Biochemist: The site on maltodextrin glucosidase, from Enterobacterales, mixes aromatic and aliphatic side chains with polar and charged ones. How does a binder cover the oily parts while satisfying the groups it takes away from water?

The target is: MMLNAWHLPVPPFVKQSKDQLLITLWLTGEDPPQRIMLRTEHDNEETSVPMHKQRSQPQLGVTAWRAAIDLSSGQPRRRYSFKLLWHDRQRWFTPQGFSRMPPARLEQFAVDVPDIGPQWAADQIFYQIFPDRFRP

The starting 74-residue minibinder is: MTIFQRVFELFLEAQRLFKKMSPEQRRELYRMYRDFLDVVEEYEPEDDDEEKEFYRFGKRQERALRRLLRRVRQ

A model of the two together, with the target as the first chain:
């Protein structure tokens, strides 16, 4: 089974907790990455923070990775992407799927804090997702 | 492949067909994956009976998603 990633810029993948925005990426399949970095862009600054693998259960076969973005300052819109790292390669995950190339700013996931809500979330899935034929 | 992995992949398939869904089907899909992820995130069966309950939940999700996908593809 290939590596598959699942993220949408809506709850429960994206949640606000006080001054933090919690971002979750779900993975399943073979050959998982060793590390995942969440790249964020805010006020023309780029930051990269490590994601932390959440509790793993063998019976599930799926794993969540999570990181927090600081919301204590800056504009409400956050753009972000996932950088997956293996010992000998790296891949980016965006709404277009997996890629060997870093995404352009507008190719990334985007969320408007505090407009994170379920109703319009379904409509947002509509305009960005295309399965990637990425081969890990 | 576990039941949770099968449901996970069905959600990805549904996401690829999202443009063909009605607004009501999209809301149904959204409700389903919220419920699914809530269960998966809290997965910690204490005994065999509870593990069977989680499995039955996964099977219900799989069945519901397959029904939704069949309707969308018509």
């Amino acid at each position: 089974m290939m590596l598959n990633a699942w993220h949408l810029p809506v709850p429960p993948f994206v949640k606000q907790s006080k001054d933090q925005l919690l971002i979750t990426l779900w993975l399943t399949g073979e050959d998982p990455p060793q590390r995942i970095m969440l790249r964020t862009e805010h006020d023309n600054e780029e930051t990269s923070v490590p994601m932390h693998k959440q509790r793993s259960q063998p019976q599930l076969g799926v794993t969540a990775w999570r990181a927090a973005i600081d919301l204590s300052s800056g504009q409400p819109r956050r753009r972000y992407s996932f950088k997956l790292l293996w010992h000998d390669r790296q891949r980016w995950f965006t709404p277009q799927g997996f890629s060997r190339m870093p995404p352009a700013r507008l190719e990334q996931f985007a969320v408007d804090v505090p407009d994170i809500g379920p109703q319009w979330a379904a409509d947002q899935i509509f305009y960005q997702i295309f399965p990637d034929r990425f081969r890990p | 492949m576990t039941i949770f992995q099968r449901v996970f992949e069905l959600f990805l398939e549904a996401q690829r067909l999202f443009k063909k869904m009605s607004p009501e089907q999209r809301r149904e899909l959204y409700r389903m994956y919220r419920d699914f992820l809530d269960v998966v995130e809290e997965y910690e069966p204490e005994d065999d009976d509870e593990e069977k309950e989680f499995y039955r939940f996964g099977k219900r999700q799989e069945r519901a998603l397959r029904r939704l996908l069949r309707r969308v593809r018509q």

Structural biologist: We can compare each candidate with the parent sequence, meaning the best design so far. All the structures and effects here are computed predictions, plausible but unverified by measurement.

Biochemist: In the binder, does changing glutamine 15 to glutamate, phenylalanine 18 to tyrosine and glutamate 44 to phenylalanine hurt binding?

Structural biologist: Yes, predicted binding suffers badly. In the parent, Gln15 hydrogen-bonds to target Trp6, Phe18 rests on target Ala122, Ile125 and Phe126, and Glu44 pairs with target Arg55. The candidate has no reliable placement, so I cannot apportion blame.

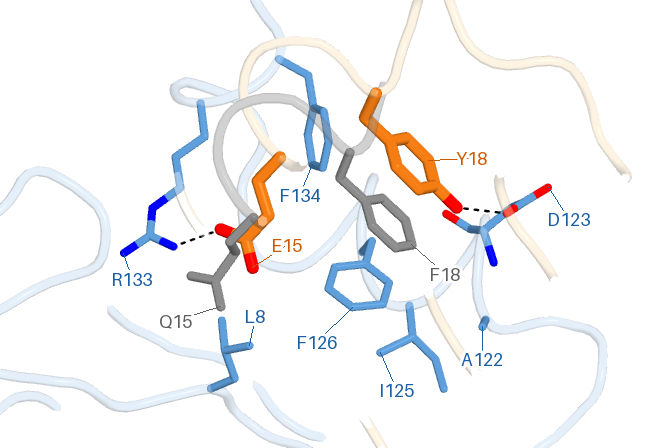
Glutamine 15 to glutamate and phenylalanine 18 to tyrosine near target Leu8 and Phe126, with old side chains gray, new ones orange and target residues blue. Here and below, any dashes link polar atoms that lie close in one sampled model; the text goes by what most predictions agree on, which may be fewer bonds.

Biochemist: Are phenylalanine 11 to tyrosine, arginine 26 to lysine and glutamate 41 to arginine tolerated?

Structural biologist: No, much of the predicted affinity is lost, and the bound arrangement is uncertain. Binder Glu41 forms a salt bridge with target Arg66, so arginine may turn attraction into repulsion, though the other changes could contribute.

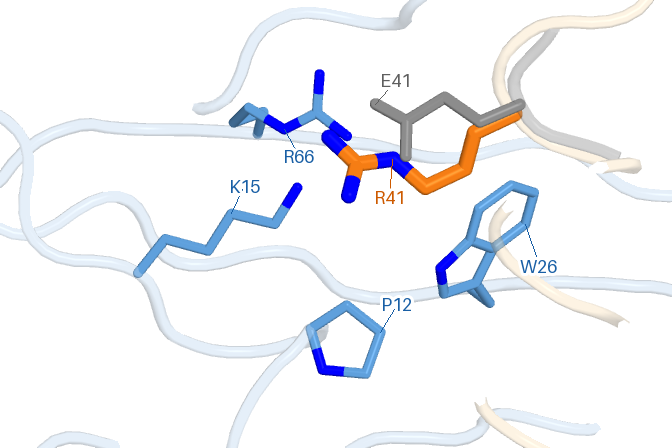
Glutamate 41 to arginine, overlaid on the parent's pose, near target Trp26 and Arg66.

Biochemist: Does it bind better with phenylalanine 18 to tyrosine alone?

Structural biologist: Yes, better in the prediction, and this becomes the parent sequence. The contacts do not explain why: the phenylalanine's packing on target Ala122, Ile125 and Phe126 disappears, and the tyrosine finds no consistent partner.

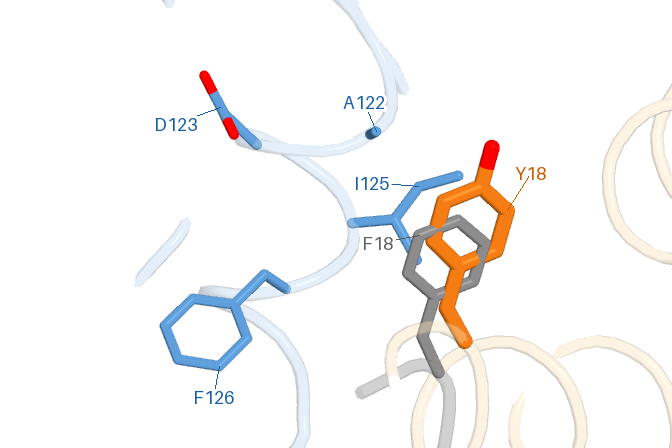
Phenylalanine 18 to tyrosine beside target Ala122, Ile125 and Phe126.

Biochemist: How would you categorise glutamate 51 to arginine?

Structural biologist: Affinity-reducing, as modelled. Either side chain, on the binder's third helix, only grazes target Gln59. Binder Thr2 loses its packing against target Leu60, so the effect may be indirect.

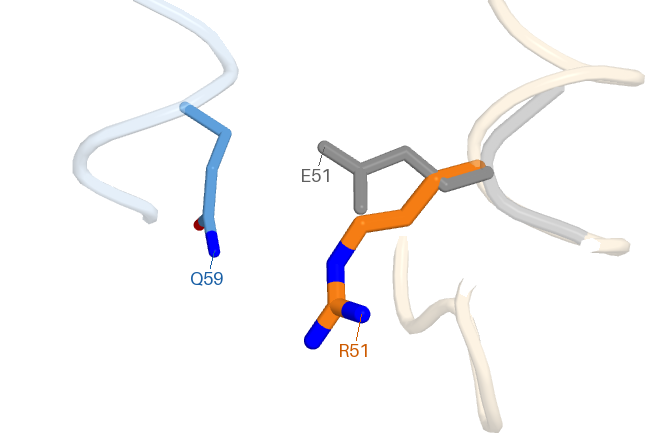
Glutamate 51 to arginine near target Gln59, with the parent overlaid on the new pose.

Biochemist: Does threonine 2 to glutamine improve or worsen binding?

Structural biologist: It worsens predicted binding sharply, leaving no convincing complex. Binder Thr2 sits against target Gln59 and Leu60 and hydrogen-bonds to the latter's backbone. Glutamine may be too long to reproduce that close fit.

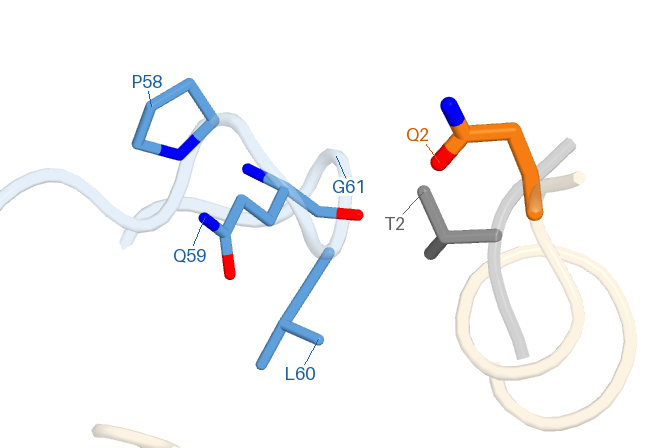
Threonine 2 to glutamine beside target Gln59 and Leu60.

Biochemist: Is arginine 16 to methionine likely to strengthen binding?

Structural biologist: No, it is predicted to be neutral and is not kept. Arg16, on the binder's first helix, has no stable partner, and methionine merely brushes target Pro131. Binder Tyr18 gains a hydrogen bond to target Ala122's backbone, without evident benefit.

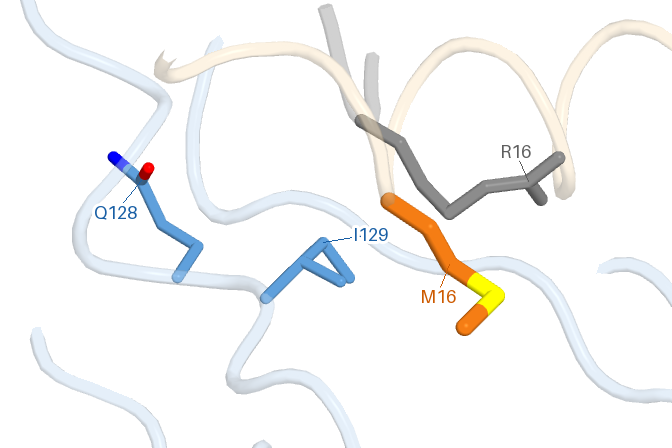
Arginine 16 to methionine near target Gln128 and Ile129.

Biochemist: Does lysine 19 to arginine hurt?

Structural biologist: No, computed binding is essentially unchanged, and the parent stays. The positive charge is preserved, and neither side chain steadily engages the target in this comparison.

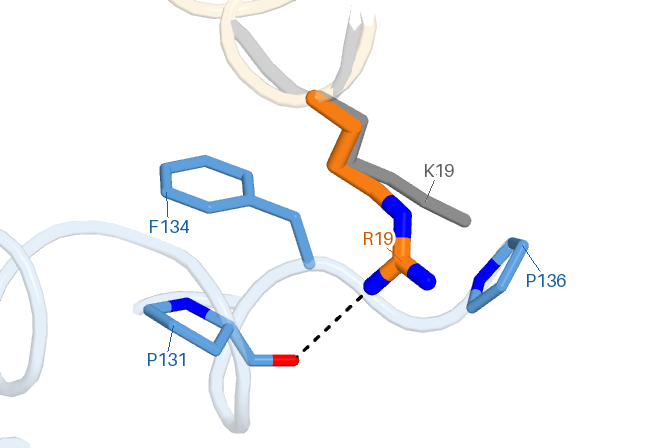
Lysine 19 to arginine near target Pro131 and Phe134, with the parent overlaid on the new pose.

Biochemist: Can the binder take phenylalanine 11 to methionine, phenylalanine 36 to tyrosine and glutamate 44 to phenylalanine without losing affinity?

Structural biologist: Yes, and predicted affinity even improves greatly, so all three carry forward. Binder positions 11 and 36 still contact target Trp6. Loop position 44 trades its salt bridge with target Arg55 for packing along Arg55, Ser56 and Gln57. That broader coverage may help, but no change is isolated.

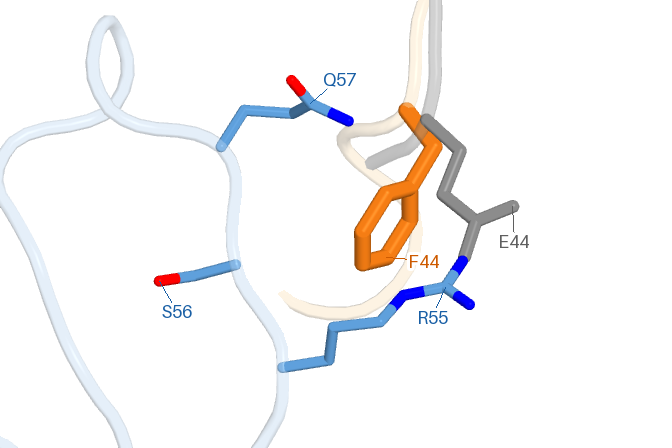
Glutamate 44 to phenylalanine beside target Arg55, Ser56 and Gln57.

Biochemist: Is binding better with glutamate 9 to leucine?

Structural biologist: Yes, modelled binding is better, and Leu9 joins the parent sequence. Glutamate hydrogen-bonds to target Asn4, whereas leucine lies against both Met1 and Asn4 of the target. It plausibly covers more surface without the cost of partly burying a charge.

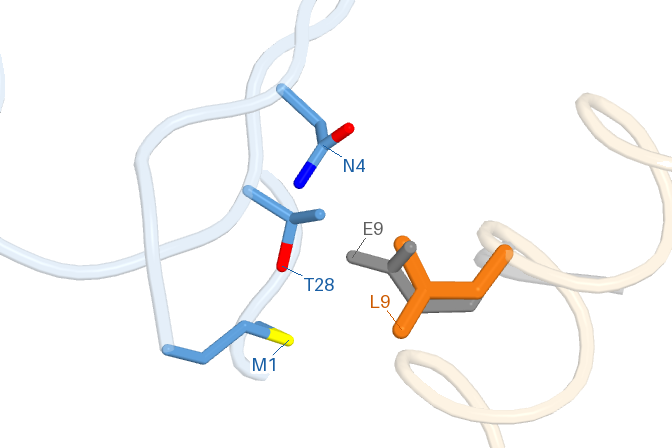
Glutamate 9 to leucine beside target Met1, Asn4 and Thr28.

Biochemist: How do you classify glutamine 15 to glutamate, tyrosine 18 to phenylalanine and tyrosine 33 to arginine together?

Structural biologist: Affinity-neutral by prediction, so none is kept. The binder shifts: position 15 loses its hydrogen bond to target Trp6, and position 18 leaves target Phe126 and Phe130, which Tyr18 touches in the current parent. Arg33 retains target Trp6 and swaps Leu8 for Phe13, while binder Val40 gains target Val62. Gains may offset losses.

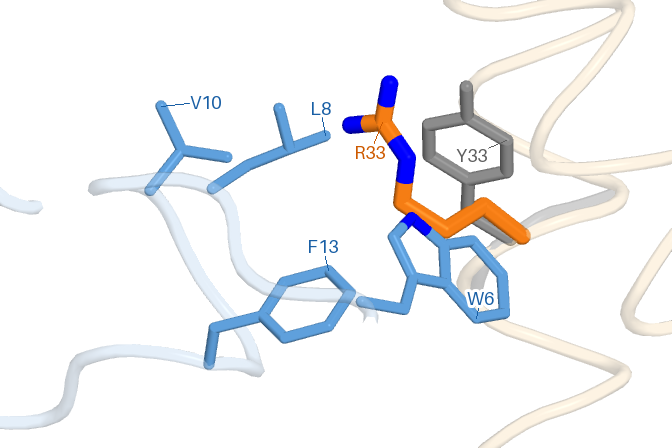
Tyrosine 33 to arginine near target Trp6, Leu8 and Phe13, with the parent overlaid on the new pose.

Biochemist: Do methionine 1 to leucine, tyrosine 36 to methionine and valine 40 to isoleucine improve or worsen binding?

Structural biologist: They worsen predicted binding greatly. Binder positions 1 and 40 keep their partners, but position 36 loses target Trp6, and binder Tyr43 stops packing against target Gln57 and Leu60. New backbone hydrogen bonds to Gln57 apparently cannot compensate.

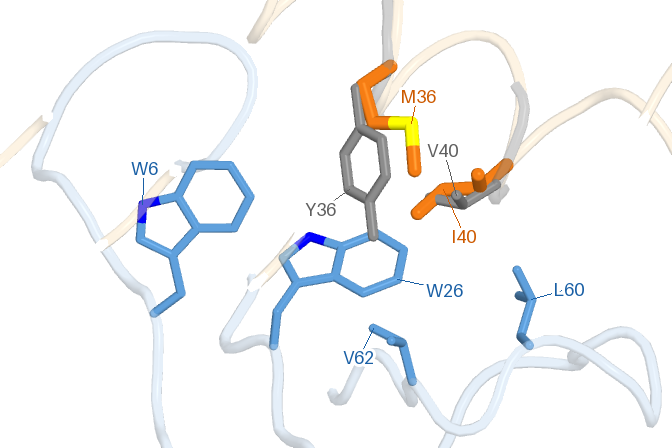
Valine 40 to isoleucine and tyrosine 36 to methionine near target Trp6, Trp26 and Leu60.

Biochemist: Would you expect tyrosine 18 to tryptophan to strengthen binding?

Structural biologist: No, I expect a neutral result, and tyrosine stays. The larger ring keeps target Phe126 but loses Phe130, so its extra area finds no new partner.

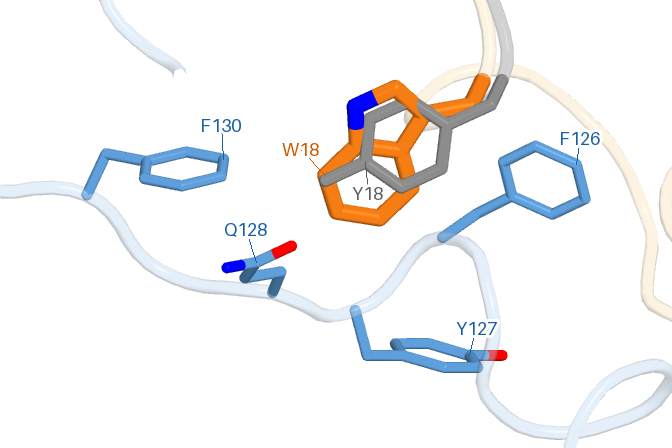
Tyrosine 18 to tryptophan near target Phe126 and Phe130.

Biochemist: Do phenylalanine 4 to arginine, tyrosine 30 to valine and tyrosine 43 to leucine hurt?

Structural biologist: Yes, severely in the prediction, with no dependable bound structure. Binder Phe4 and Tyr43 both cover target Leu60, and Tyr30 hydrogen-bonds to target Pro11's backbone. Charge beside a leucine and the missing hydroxyl at position 30 are both possible causes.

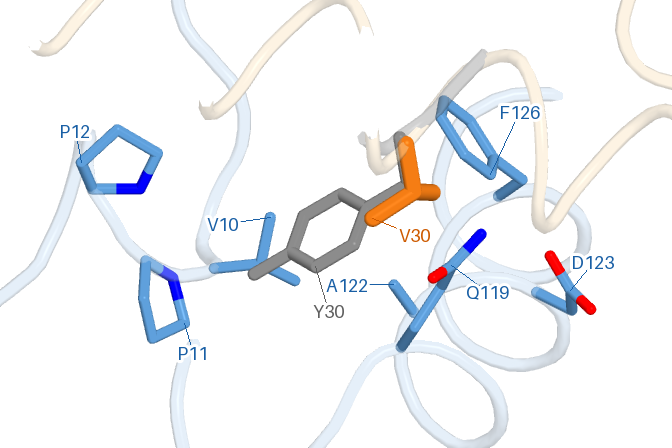
Tyrosine 30 to valine, overlaid on the parent's pose, near target Pro11, Gln119 and Ala122.

Biochemist: Are arginine 26 to methionine, tyrosine 30 to methionine and glutamate 41 to phenylalanine tolerated?

Structural biologist: No, computed affinity falls steeply, and the candidate cannot be placed with confidence. These second-helix residues make polar links to target Tyr127, Pro11 and Arg66, respectively. Nonpolar side chains cannot reproduce those links, which may explain the loss.

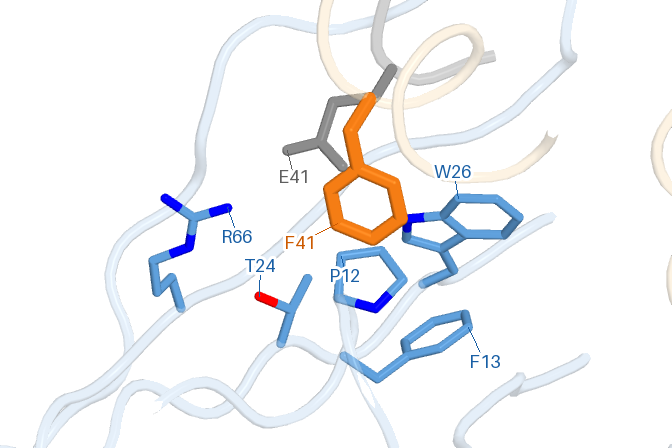
Glutamate 41 to phenylalanine near target Trp26 and Arg66.

Biochemist: Does it bind better with tyrosine 18 to methionine?

Structural biologist: No, about the same as modelled, so the parent stands. Methionine contacts target Trp120 instead of Phe126 and Phe130, suggesting that this aromatic region offers alternative resting places.

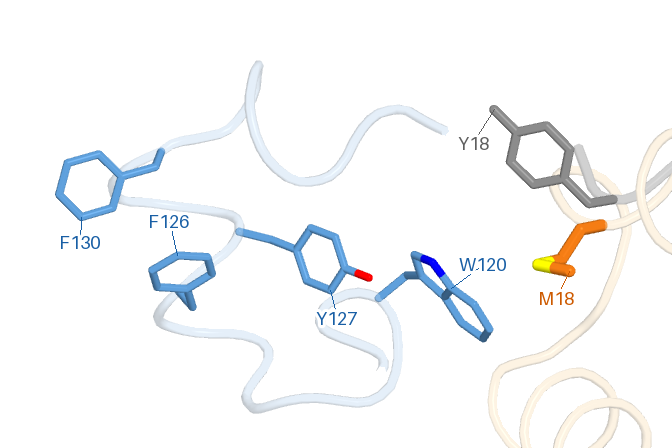
Tyrosine 18 to methionine near target Trp120, Phe126 and Phe130.

Biochemist: Which category fits phenylalanine 8 to histidine, leucine 12 to isoleucine and leucine 37 to valine?

Structural biologist: Strongly affinity-reducing, by prediction. Binder Phe8 nestles among target Asn4, Trp6, Trp26, Leu27, Thr28 and Val62. The smaller, more polar histidine keeps only the tryptophans and valine. Binder Ile12 also loses target Asn4, while Val37 retains its partners. Poorer filling of this surface is a reasonable inference.

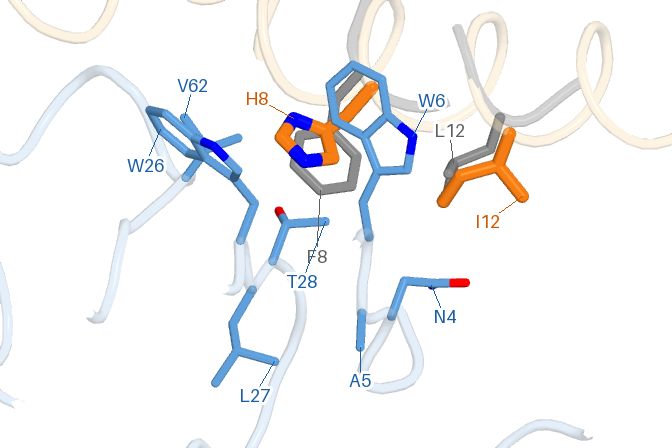
Phenylalanine 8 to histidine and leucine 12 to isoleucine near target Asn4, Trp6 and Trp26.

Biochemist: What about phenylalanine 8 to tryptophan, tyrosine 33 to valine and tyrosine 36 to valine: better or worse?

Structural biologist: Much worse for predicted binding, with no trustworthy complex. All three original rings touch target Trp6. Tryptophan may crowd the site while the valines fall short of it, but I cannot separate those effects.

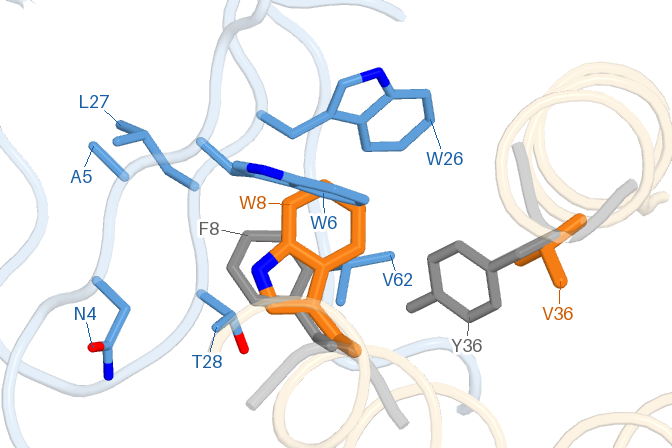
Phenylalanine 8 to tryptophan and tyrosine 36 to valine near target Trp6 and Trp26.

Biochemist: Are glutamine 5 to phenylalanine, arginine 26 to valine and phenylalanine 44 to leucine likely to strengthen binding?

Structural biologist: No, they are predicted to weaken it greatly, and no clear pose emerges. Binder Gln5 hydrogen-bonds to target Thr28 and Gly61, and Arg26 to target Tyr127. Losing those polar groups, or the ring along target Arg55 to Gln57, could be responsible.

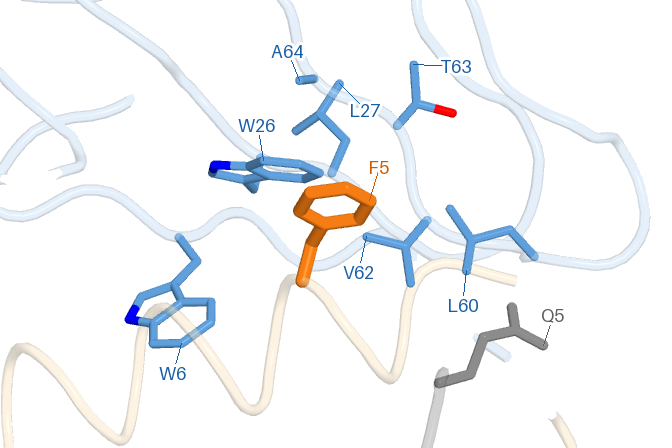
Glutamine 5 to phenylalanine, overlaid on the parent's pose, near target Trp26, Leu60 and Val62.

Biochemist: Which design comes out best overall?

Structural biologist: The one carrying glutamate 9 to leucine, phenylalanine 11 to methionine, phenylalanine 18 to tyrosine, phenylalanine 36 to tyrosine and glutamate 44 to phenylalanine. It is predicted to bind far better than the start, with a confidently modelled interface.

Its sequence is: MTIFQRVFLLMLEAQRLYKKMSPEQRRELYRMYRDYLDVVEEYFPEDDDEEKEFYRFGKRQERALRRLLRRVRQ

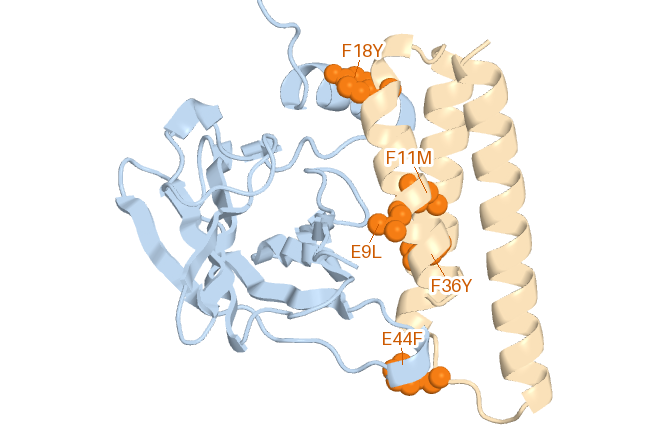
The whole final complex, with the target pale blue, the binder pale orange and side chains that differ from the start as orange spheres.

Biochemist: So what does this target want from a binder?

Structural biologist: The predictions favor a hydrophobic face over target Trp6 and Trp26, built from binder rings at 8, 33 and 36, plus Met11, Leu12, Leu37 and Val40. Around it, they favor Leu9 against target Met1 and Asn4, and the rings of Phe4, Tyr43 and Phe44 along the target's stretch from Arg55 to Leu60. Binder position 18 accepts tyrosine, tryptophan or methionine.

They also favor keeping the binder's polar anchors: Thr2, Gln5 and Tyr30 for the target backbone, Arg26 for target Tyr127, and Glu41 for target Arg66. They disfavor glutamine at 2, arginine at 51, and combinations that strip those anchors or resize the central side chains. Much of that evidence comes from grouped changes, so it supports the overall pattern more firmly than any single residue.